The target is a Zn-ribbon domain-containing OB-fold protein from Alphaproteobacteria.

Target sequence: MKHQVSLEYSLAKGWLAPWIEGLRQGKAIASHCKTCGGAQFPPLRLCPDCRTPSDGWVTLSGRAAIQWRTTGADGDFAVAKFEGAHGATVLRSAHLPPDAAHGRLRACPEGPPILQLEPEPDL

Starting minibinder: GYFEYIEEEFIFNAKDSKGNPLEFIIDMELDEDGYLDIDADVYRVDKKGKKELMPFPESYHVNVSEDGEEGIVDFMYLMGLQIVQNYLLQNN

Co-folded model of the target and the binder:
Amino acid sequence: MKHQVSLEYSLAKGWLAPWIEGLRQGKAIASHCKTCGGAQFPPLRLCPDCRTPSDGWVTLSGRAAIQWRTTGADGDFAVAKFEGAHGATVLRSAHLPPDAAHGRLRACPEGPPILQLEPEPDL
Amino acid sequence: GYFEYIEEEFIFNAKDSKGNPLEFIIDMELDEDGYLDIDADVYRVDKKGKKELMPFPESYHVNVSEDGEEGIVDFMYLMGLQIVQNYLLQNN
Repeated sequence: MKHQVSLEYSLAKGWLAPWIEGLRQGKAIASHCKTCGGAQFPPLRLCPDCRTPSDGWVTLSGRAAIQWRTTGADGDFAVAKFEGAHGATVLRSAHLPPDAAHGRLRACPEGPPILQLEPEPDL
Repeated sequence: GYFEYIEEEFIFNAKDSKGNPLEFIIDMELDEDGYLDIDADVYRVDKKGKKELMPFPESYHVNVSEDGEEGIVDFMYLMGLQIVQNYLLQNN
């Protein structure tokens, strides 16, 4: 089946700078929707529910609940919902134990920013 | 659990950091054993509507767990979105 998706925004690095800096530090920086009160991670310029422009940034805890996973030659991915986020997203999961129920946003201090999970630290 | 054979095509329309229109064509095929193949191409669209294929051939070959059966089309969409975002981050 064919899906026609129109992304009515530019992912310009200038607007995304807080998100990119967060990814380098392992901080889950999300866009905020003042109308719905929700947060979008990864960030979106327009709220997908009400189409109100994002009014700023909020920092999520960085903890995510893993819904399910893939494996394969091209890497492992997980569908995960970050605490405080409106919906789920996909992240790389190569650093997670196979039976992990939760993960944390892994810092990417160098190179191209990527979305990846790591195990929760022992406390 | 066994998957149903599924073919999906996602066409994402976005813009790069300079405002140039981009068209991502992402074809996905899931077999009955949960093997998912993803192939993505990116085109830059000029003001006349002519498309230029960009150097960004991406292919993914992953196995989807049985837990993913109900949400598989949502997963395909999210993978497509991640491919779009990765291209924009790497090529801007």

All structures here are predictions, and the effect of each swap is judged from the computed interface, not measured.

## Step 1

In silico, E8Y with F75I should lower affinity relative to the parent, meaning the best design so far. In the parent, E8 on strand 1 hydrogen-bonds to target H3, and F75 on the helix lies against target W68, T70, V79 and V90. The variant cannot be placed reliably. Isoleucine may fit that largely hydrophobic patch poorly, though either swap could be responsible. Both are dropped.

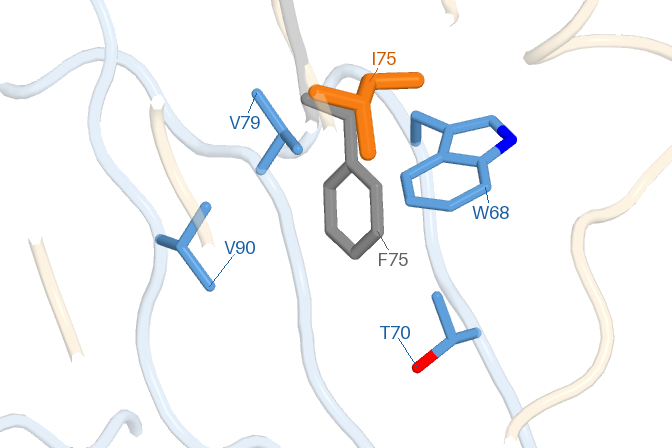
F75I beside target W68, T70, V79 and V90, with the old side chain gray, the new one orange and target residues blue. Here and below, any dashes link polar atoms that lie close in one sampled model; a bond that most other predictions lack is treated as absent in the text.

## Step 2

The binder bearing F10W, N13S, M28E and L89I is predicted to engage the target less tightly than the parent does. Beforehand, F10 touches target H3, N13 pairs its backbone with target V5 and L7, and L89 meets target W19, I20 and P113. M28, on strand 2, has no stable target contact, so a charge there might disturb the binder's own fold. No dependable pose emerges to separate these effects, and the parent stays.

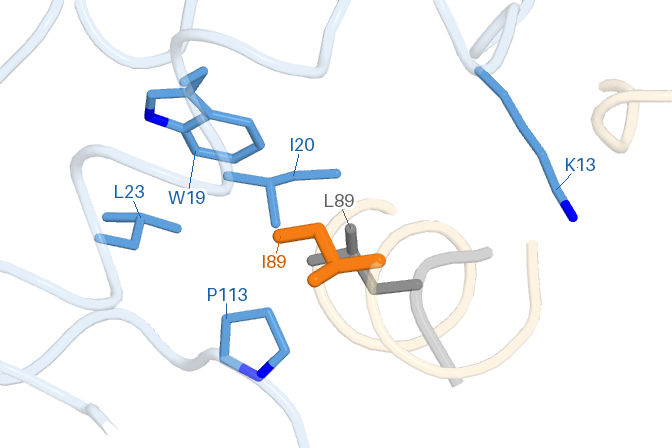
L89I near target W19, I20, L23 and P113.

## Step 3

According to the prediction, E9R and Q90P make the binder worse at holding the target. The new arrangement is uncertain, but arginine reverses the charge that forms a salt bridge with target K2. Q90 only grazes target P112, though proline could distort the end of the helix. Neither swap is kept.

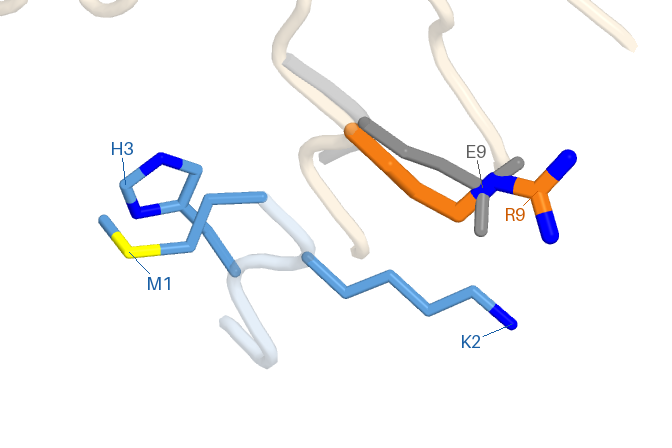
E9R laid onto the parent's pose, beside target M1, K2 and H3.

## Step 4

In silico, N63S with L89Q should weaken binding. N63, on strand 5, bonds to target T71 through its backbone, which serine could also do. The likelier cost is polar glutamine facing target W19, I20 and P113, although the complex is too uncertain to confirm it. The parent stays.

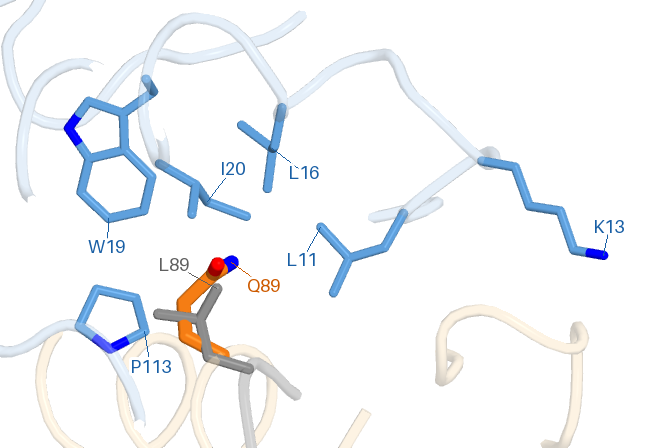
L89Q near target L16, W19, I20 and P113.

## Step 5

With F10W, N13T, V62L and M79F, the binder is expected to engage the target more tightly than the parent does. The larger ring of W10 reaches target V5 as well as H3. T13 keeps the backbone bonds to target V5 and L7, and its branched side chain generally favors strands. L62 still touches target T70 and F77, and F79 still touches target F77, perhaps filling that space better. No swap can be credited alone, and all four carry forward.

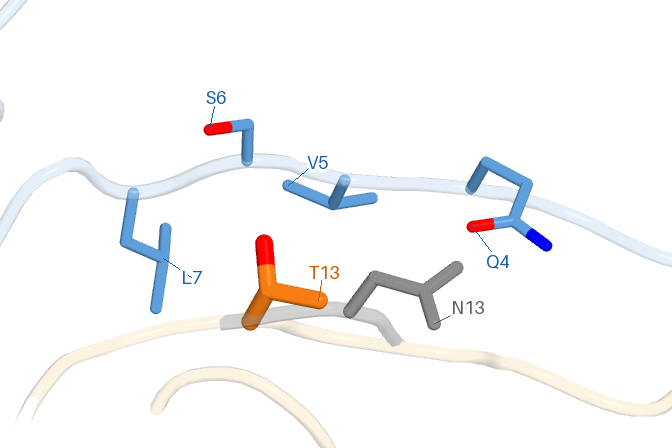
N13T alongside target Q4, V5, S6 and L7.

## Step 6

The prediction has F79N and L88I making the binder far worse at holding the target, with no trustworthy pose. In the parent helix, F79 rests on target F77, and L88 on target Y9 and L11. Asparagine gives up an aromatic surface, and isoleucine suits a helix less well than leucine, so both may contribute. Both are discarded.

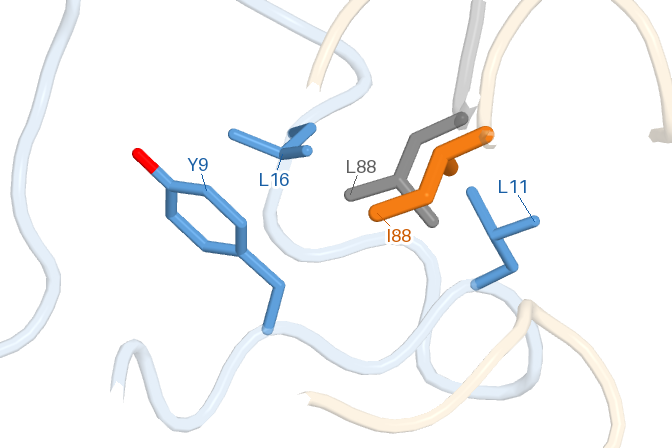
L88I laid onto the parent's pose, near target Y9, L11 and L16.

## Step 7

In silico, E8Q with F75M should lower affinity for the target. Q8 still touches target H3 but loses the hydrogen bond. M75 keeps target W68 and V79 while letting go of T70 and V90, which suggests that a flexible chain covers this patch less fully than a flat ring. The parent is retained.

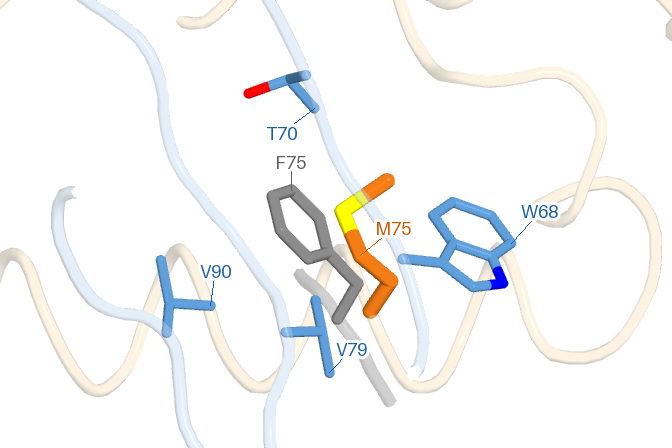
F75M against target W68, T70, V79 and V90.

## Step 8

The binder carrying F12L, D16G, V64Y and Y77H is modelled as gripping the target far less tightly than the parent. In the parent, F12 and Y77 both cover target V5, V64 meets target W68 and T70, and D16 has no lasting contact. The variant finds no convincing placement. Thinner hydrophobic cover, crowding by tyrosine and a strand loosened by glycine are all possible causes. None of the swaps is kept.

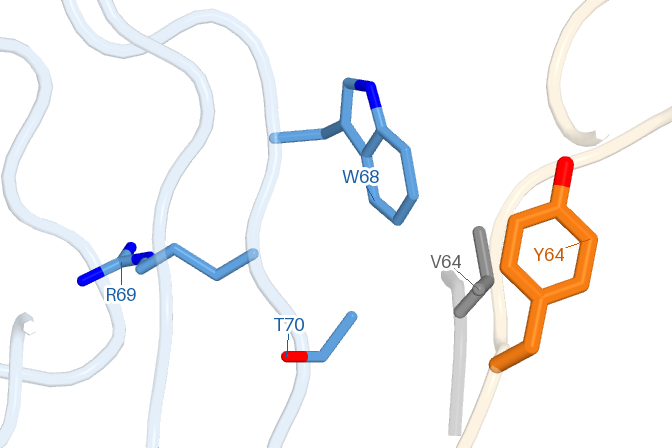
V64Y beside target W68, R69 and T70.

## Step 9

According to the prediction, S17P and F75W leave the binder much worse at holding the target. Loop residue S17 only brushes target L11, whereas F75 sits closely against the patch around target W68. Tryptophan may be too bulky there, or proline may strain the loop; without a reliable pose, the cause stays open. The parent stands.

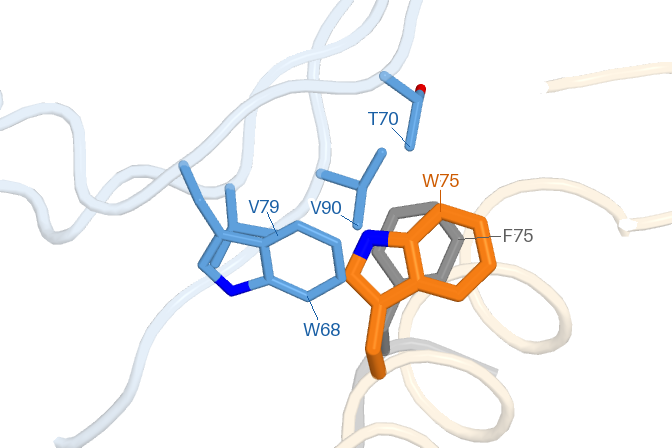
F75W with target W68, T70, V79 and V90.

## Step 10

In silico, E8W with E9N should reduce affinity. W8 lies against target M1 and H3 but lacks the hydrogen bond to H3. N9 preserves the backbone pairing but forfeits the salt bridge to target K2. Extra packing apparently does not repay these polar contacts, and both swaps are dropped.

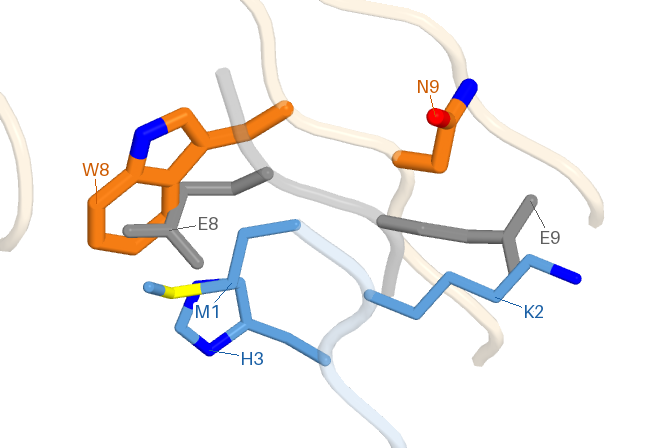
E9N and E8W beside target M1, K2 and H3.

## Step 11

The binder bearing Q82Y and L89I is predicted to engage the target more tightly than the parent does. Where Q82 hardly reaches the target from the helix, Y82 settles against target F77, V90 and L115 and hydrogen-bonds to R92. A ring with a polar tip seems well matched to that mixed surface. I89 keeps target W19, L23 and P113 but loses I20. Elsewhere, binder K15 gains a backbone bond to target L11, while binder S65 loses its bonds to target R69. Tyrosine looks like the larger change but is not tested alone. Both swaps carry forward.

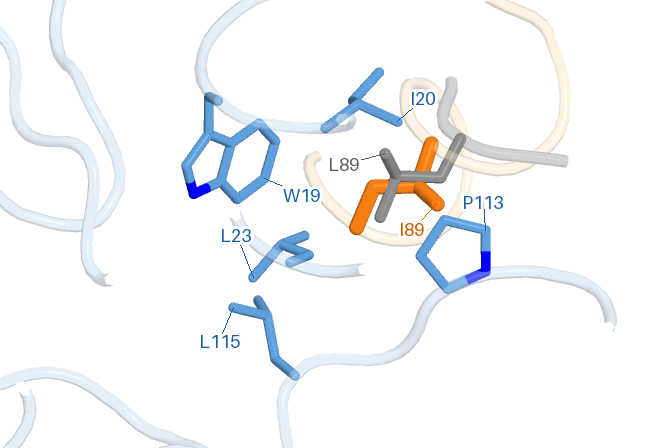
L89I among target W19, I20, L23, P113 and L115.

## Step 12

According to the prediction, H61Q and N63E make the binder better at holding the target. These strand 5 positions keep their backbone pairing with target A73 and T71, respectively, and the backbone of Q61 adds a hydrogen bond to target D74. Neither new side chain shows a contact of its own, so the gain is only partly explained. This variant becomes the parent.

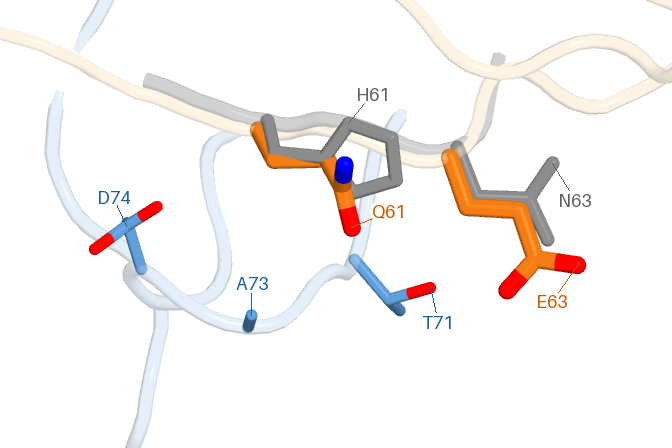
H61Q and N63E along target T71, A73 and D74.

## Step 13

In silico, T13S, L62Y, L78P and L81K should sharply lower affinity. The parent's L62, L78 and L81 touch target F77, A88 and L7, respectively, and T13 pairs with the target's backbone. The variant has no credible docking. Proline within the helix and a charge against target L7 are plausible causes, though not separable from the other swaps. The parent stays.

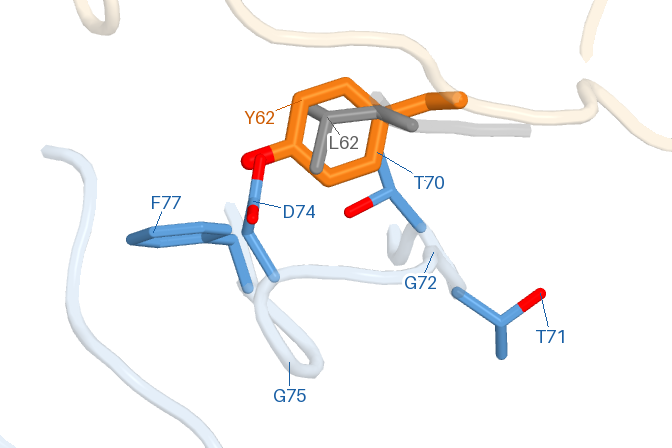
L62Y near target T70, G72, D74 and F77.

## Step 14

With S59T and Q85L, the binder is expected to engage the target far less tightly than the parent does. S59 merely skims target D74, but Q85 on the helix hydrogen-bonds to target Y9 and nestles against Y9, W19, P42 and L115. Neither replacement keeps a steady contact, and the binder shifts, losing some strand 1 packing too. Glutamine's polar tip may help position the helix. Both swaps are rejected.

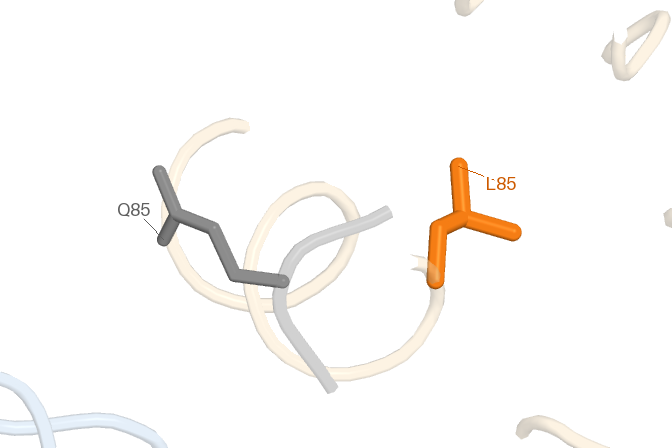
Q85L with the old binder laid onto the new pose, where no target residue is close enough to draw.

## Step 15

The prediction has E9I, I11M, Q61F and L62V making the binder far worse at holding the target. Backbone bonds at the swapped sites survive, M11 still touches target Q4, and V62 adds target T70. However, the salt bridge to target K2 disappears, as does the bond from binder K15 to target L11. These losses may contribute, but hardly explain so large a drop. The parent is unchanged.

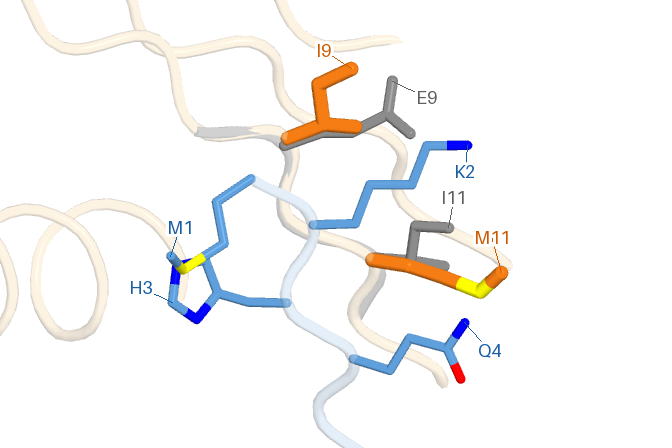
I11M and E9I along target M1, K2, H3 and Q4.

## Step 16

In silico, W10L with K15Q should leave affinity about the same. L10 keeps target H3 and loses V5, suggesting that tryptophan's longer reach is dispensable. Q15 makes the same backbone bonds to target Y9 and L11 as lysine does. With no clear gain, the parent stays.

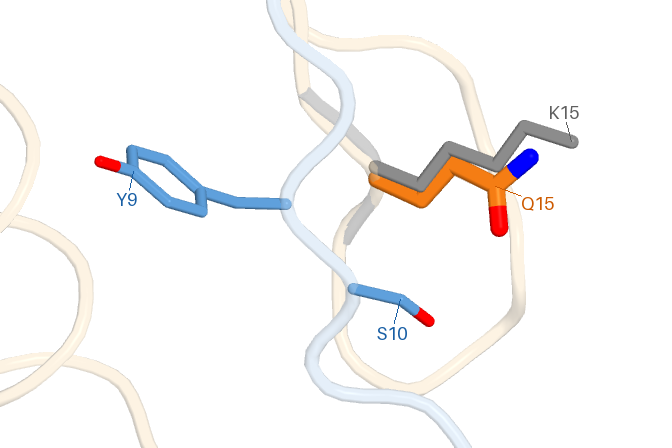
K15Q beside target Y9 and S10.

## Step 17

The binder bearing E8I, T13I, F79V and Q85N is computed to engage the target much less tightly than the parent. I13 preserves the strand pairing, but I8 loses the hydrogen bond to target H3, and V79 no longer reaches target F77. N85 retains only target W19, probably because its shorter side chain leaves the amide out of reach of target Y9. All four swaps are dropped.

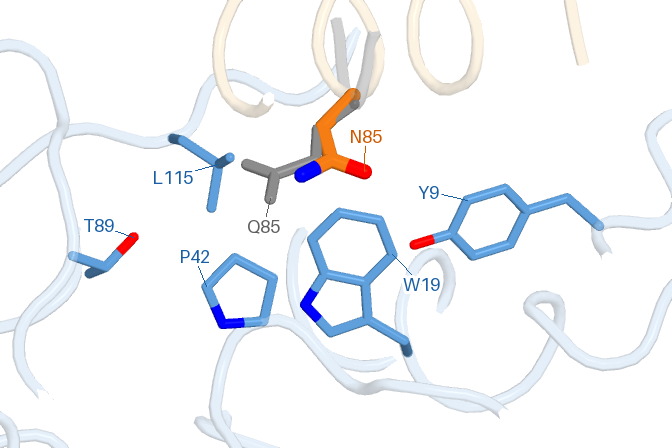
Q85N with target Y9, W19, P42 and L115.

## Step 18

According to the prediction, W10S, K15F, Q61Y and G68F make the binder worse at holding the target. Loop residue F68 gains packing against target W68 and V79, but S10 and F15 lose steady contact, and Y61 lacks the bond to target D74. Binder E7 also unpairs from target M1. A loosened strand 1 seems to outweigh the new packing, and the parent stands.

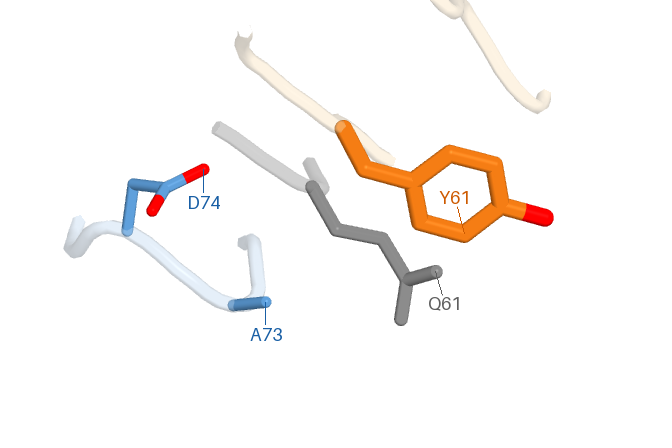
Q61Y beside target A73 and D74.

## Step 19

In silico, E8Q, F12Y, E63A and N91D should lower affinity for the target. Contacts at these sites do not explain it: all persist, including the hydrogen bond from position 8 to target H3. The losses lie elsewhere, among them the backbone bonds from binder K15 to target L11 and from binder Q61 to target A73. The swaps are not kept.

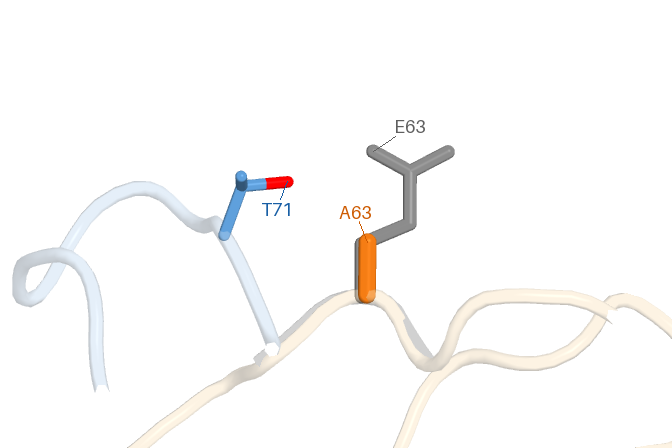
E63A beside target T71.

## The resulting design

The best design comes from step 12 and carries F10W, N13T, H61Q, V62L, N63E, M79F, Q82Y and L89I. It is predicted to bind far better than the start, with a confidently modelled interface.

Final sequence: GYFEYIEEEWIFTAKDSKGNPLEFIIDMELDEDGYLDIDADVYRVDKKGKKELMPFPESYQLEVSEDGEEGIVDFMYLFGLYIVQNYLIQNN

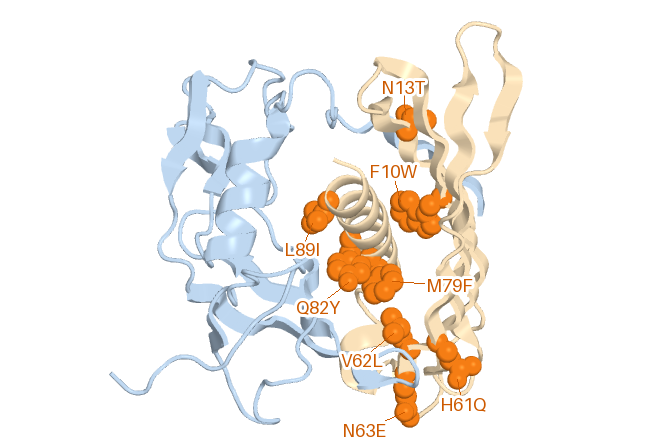
The whole final complex, with the target pale blue, the binder pale orange and side chains that differ from the start as orange spheres.

## What this target wants

The predictions favor a binder that pairs strands with the target's backbone and covers its hydrophobic surface with a helix. Because every step combines swaps, preferences at single positions remain inferences.

Binder positions 7, 9, 11, 13 and 15 pair along target M1 to L11, and positions 61 and 63 pair with target A73 and T71. On strand 1, the favored side chains are glutamate at 8 and 9, facing target H3 and K2, a sizeable hydrophobic residue at 10, where tryptophan and leucine both appear to serve, and phenylalanine at 12, over target V5 and L7.

On the helix, the predictions favor phenylalanine at 75 for the patch around target W68. Aromatic F79 and Y82 join binder L62 around target F77, with the tyrosine also bonding to target R92. Glutamine at 85 supplies the length and polarity to reach target Y9, while aliphatic residues at 78, 81, 88 and 89 cover target A88, L7, L11 and W19, respectively.

The changes to avoid are those seen in designs with weaker predicted binding: removing the acid at 8 or 9, replacing F75 or Q85, shrinking F79, and putting proline in the helix or polar residues at its hydrophobic contacts.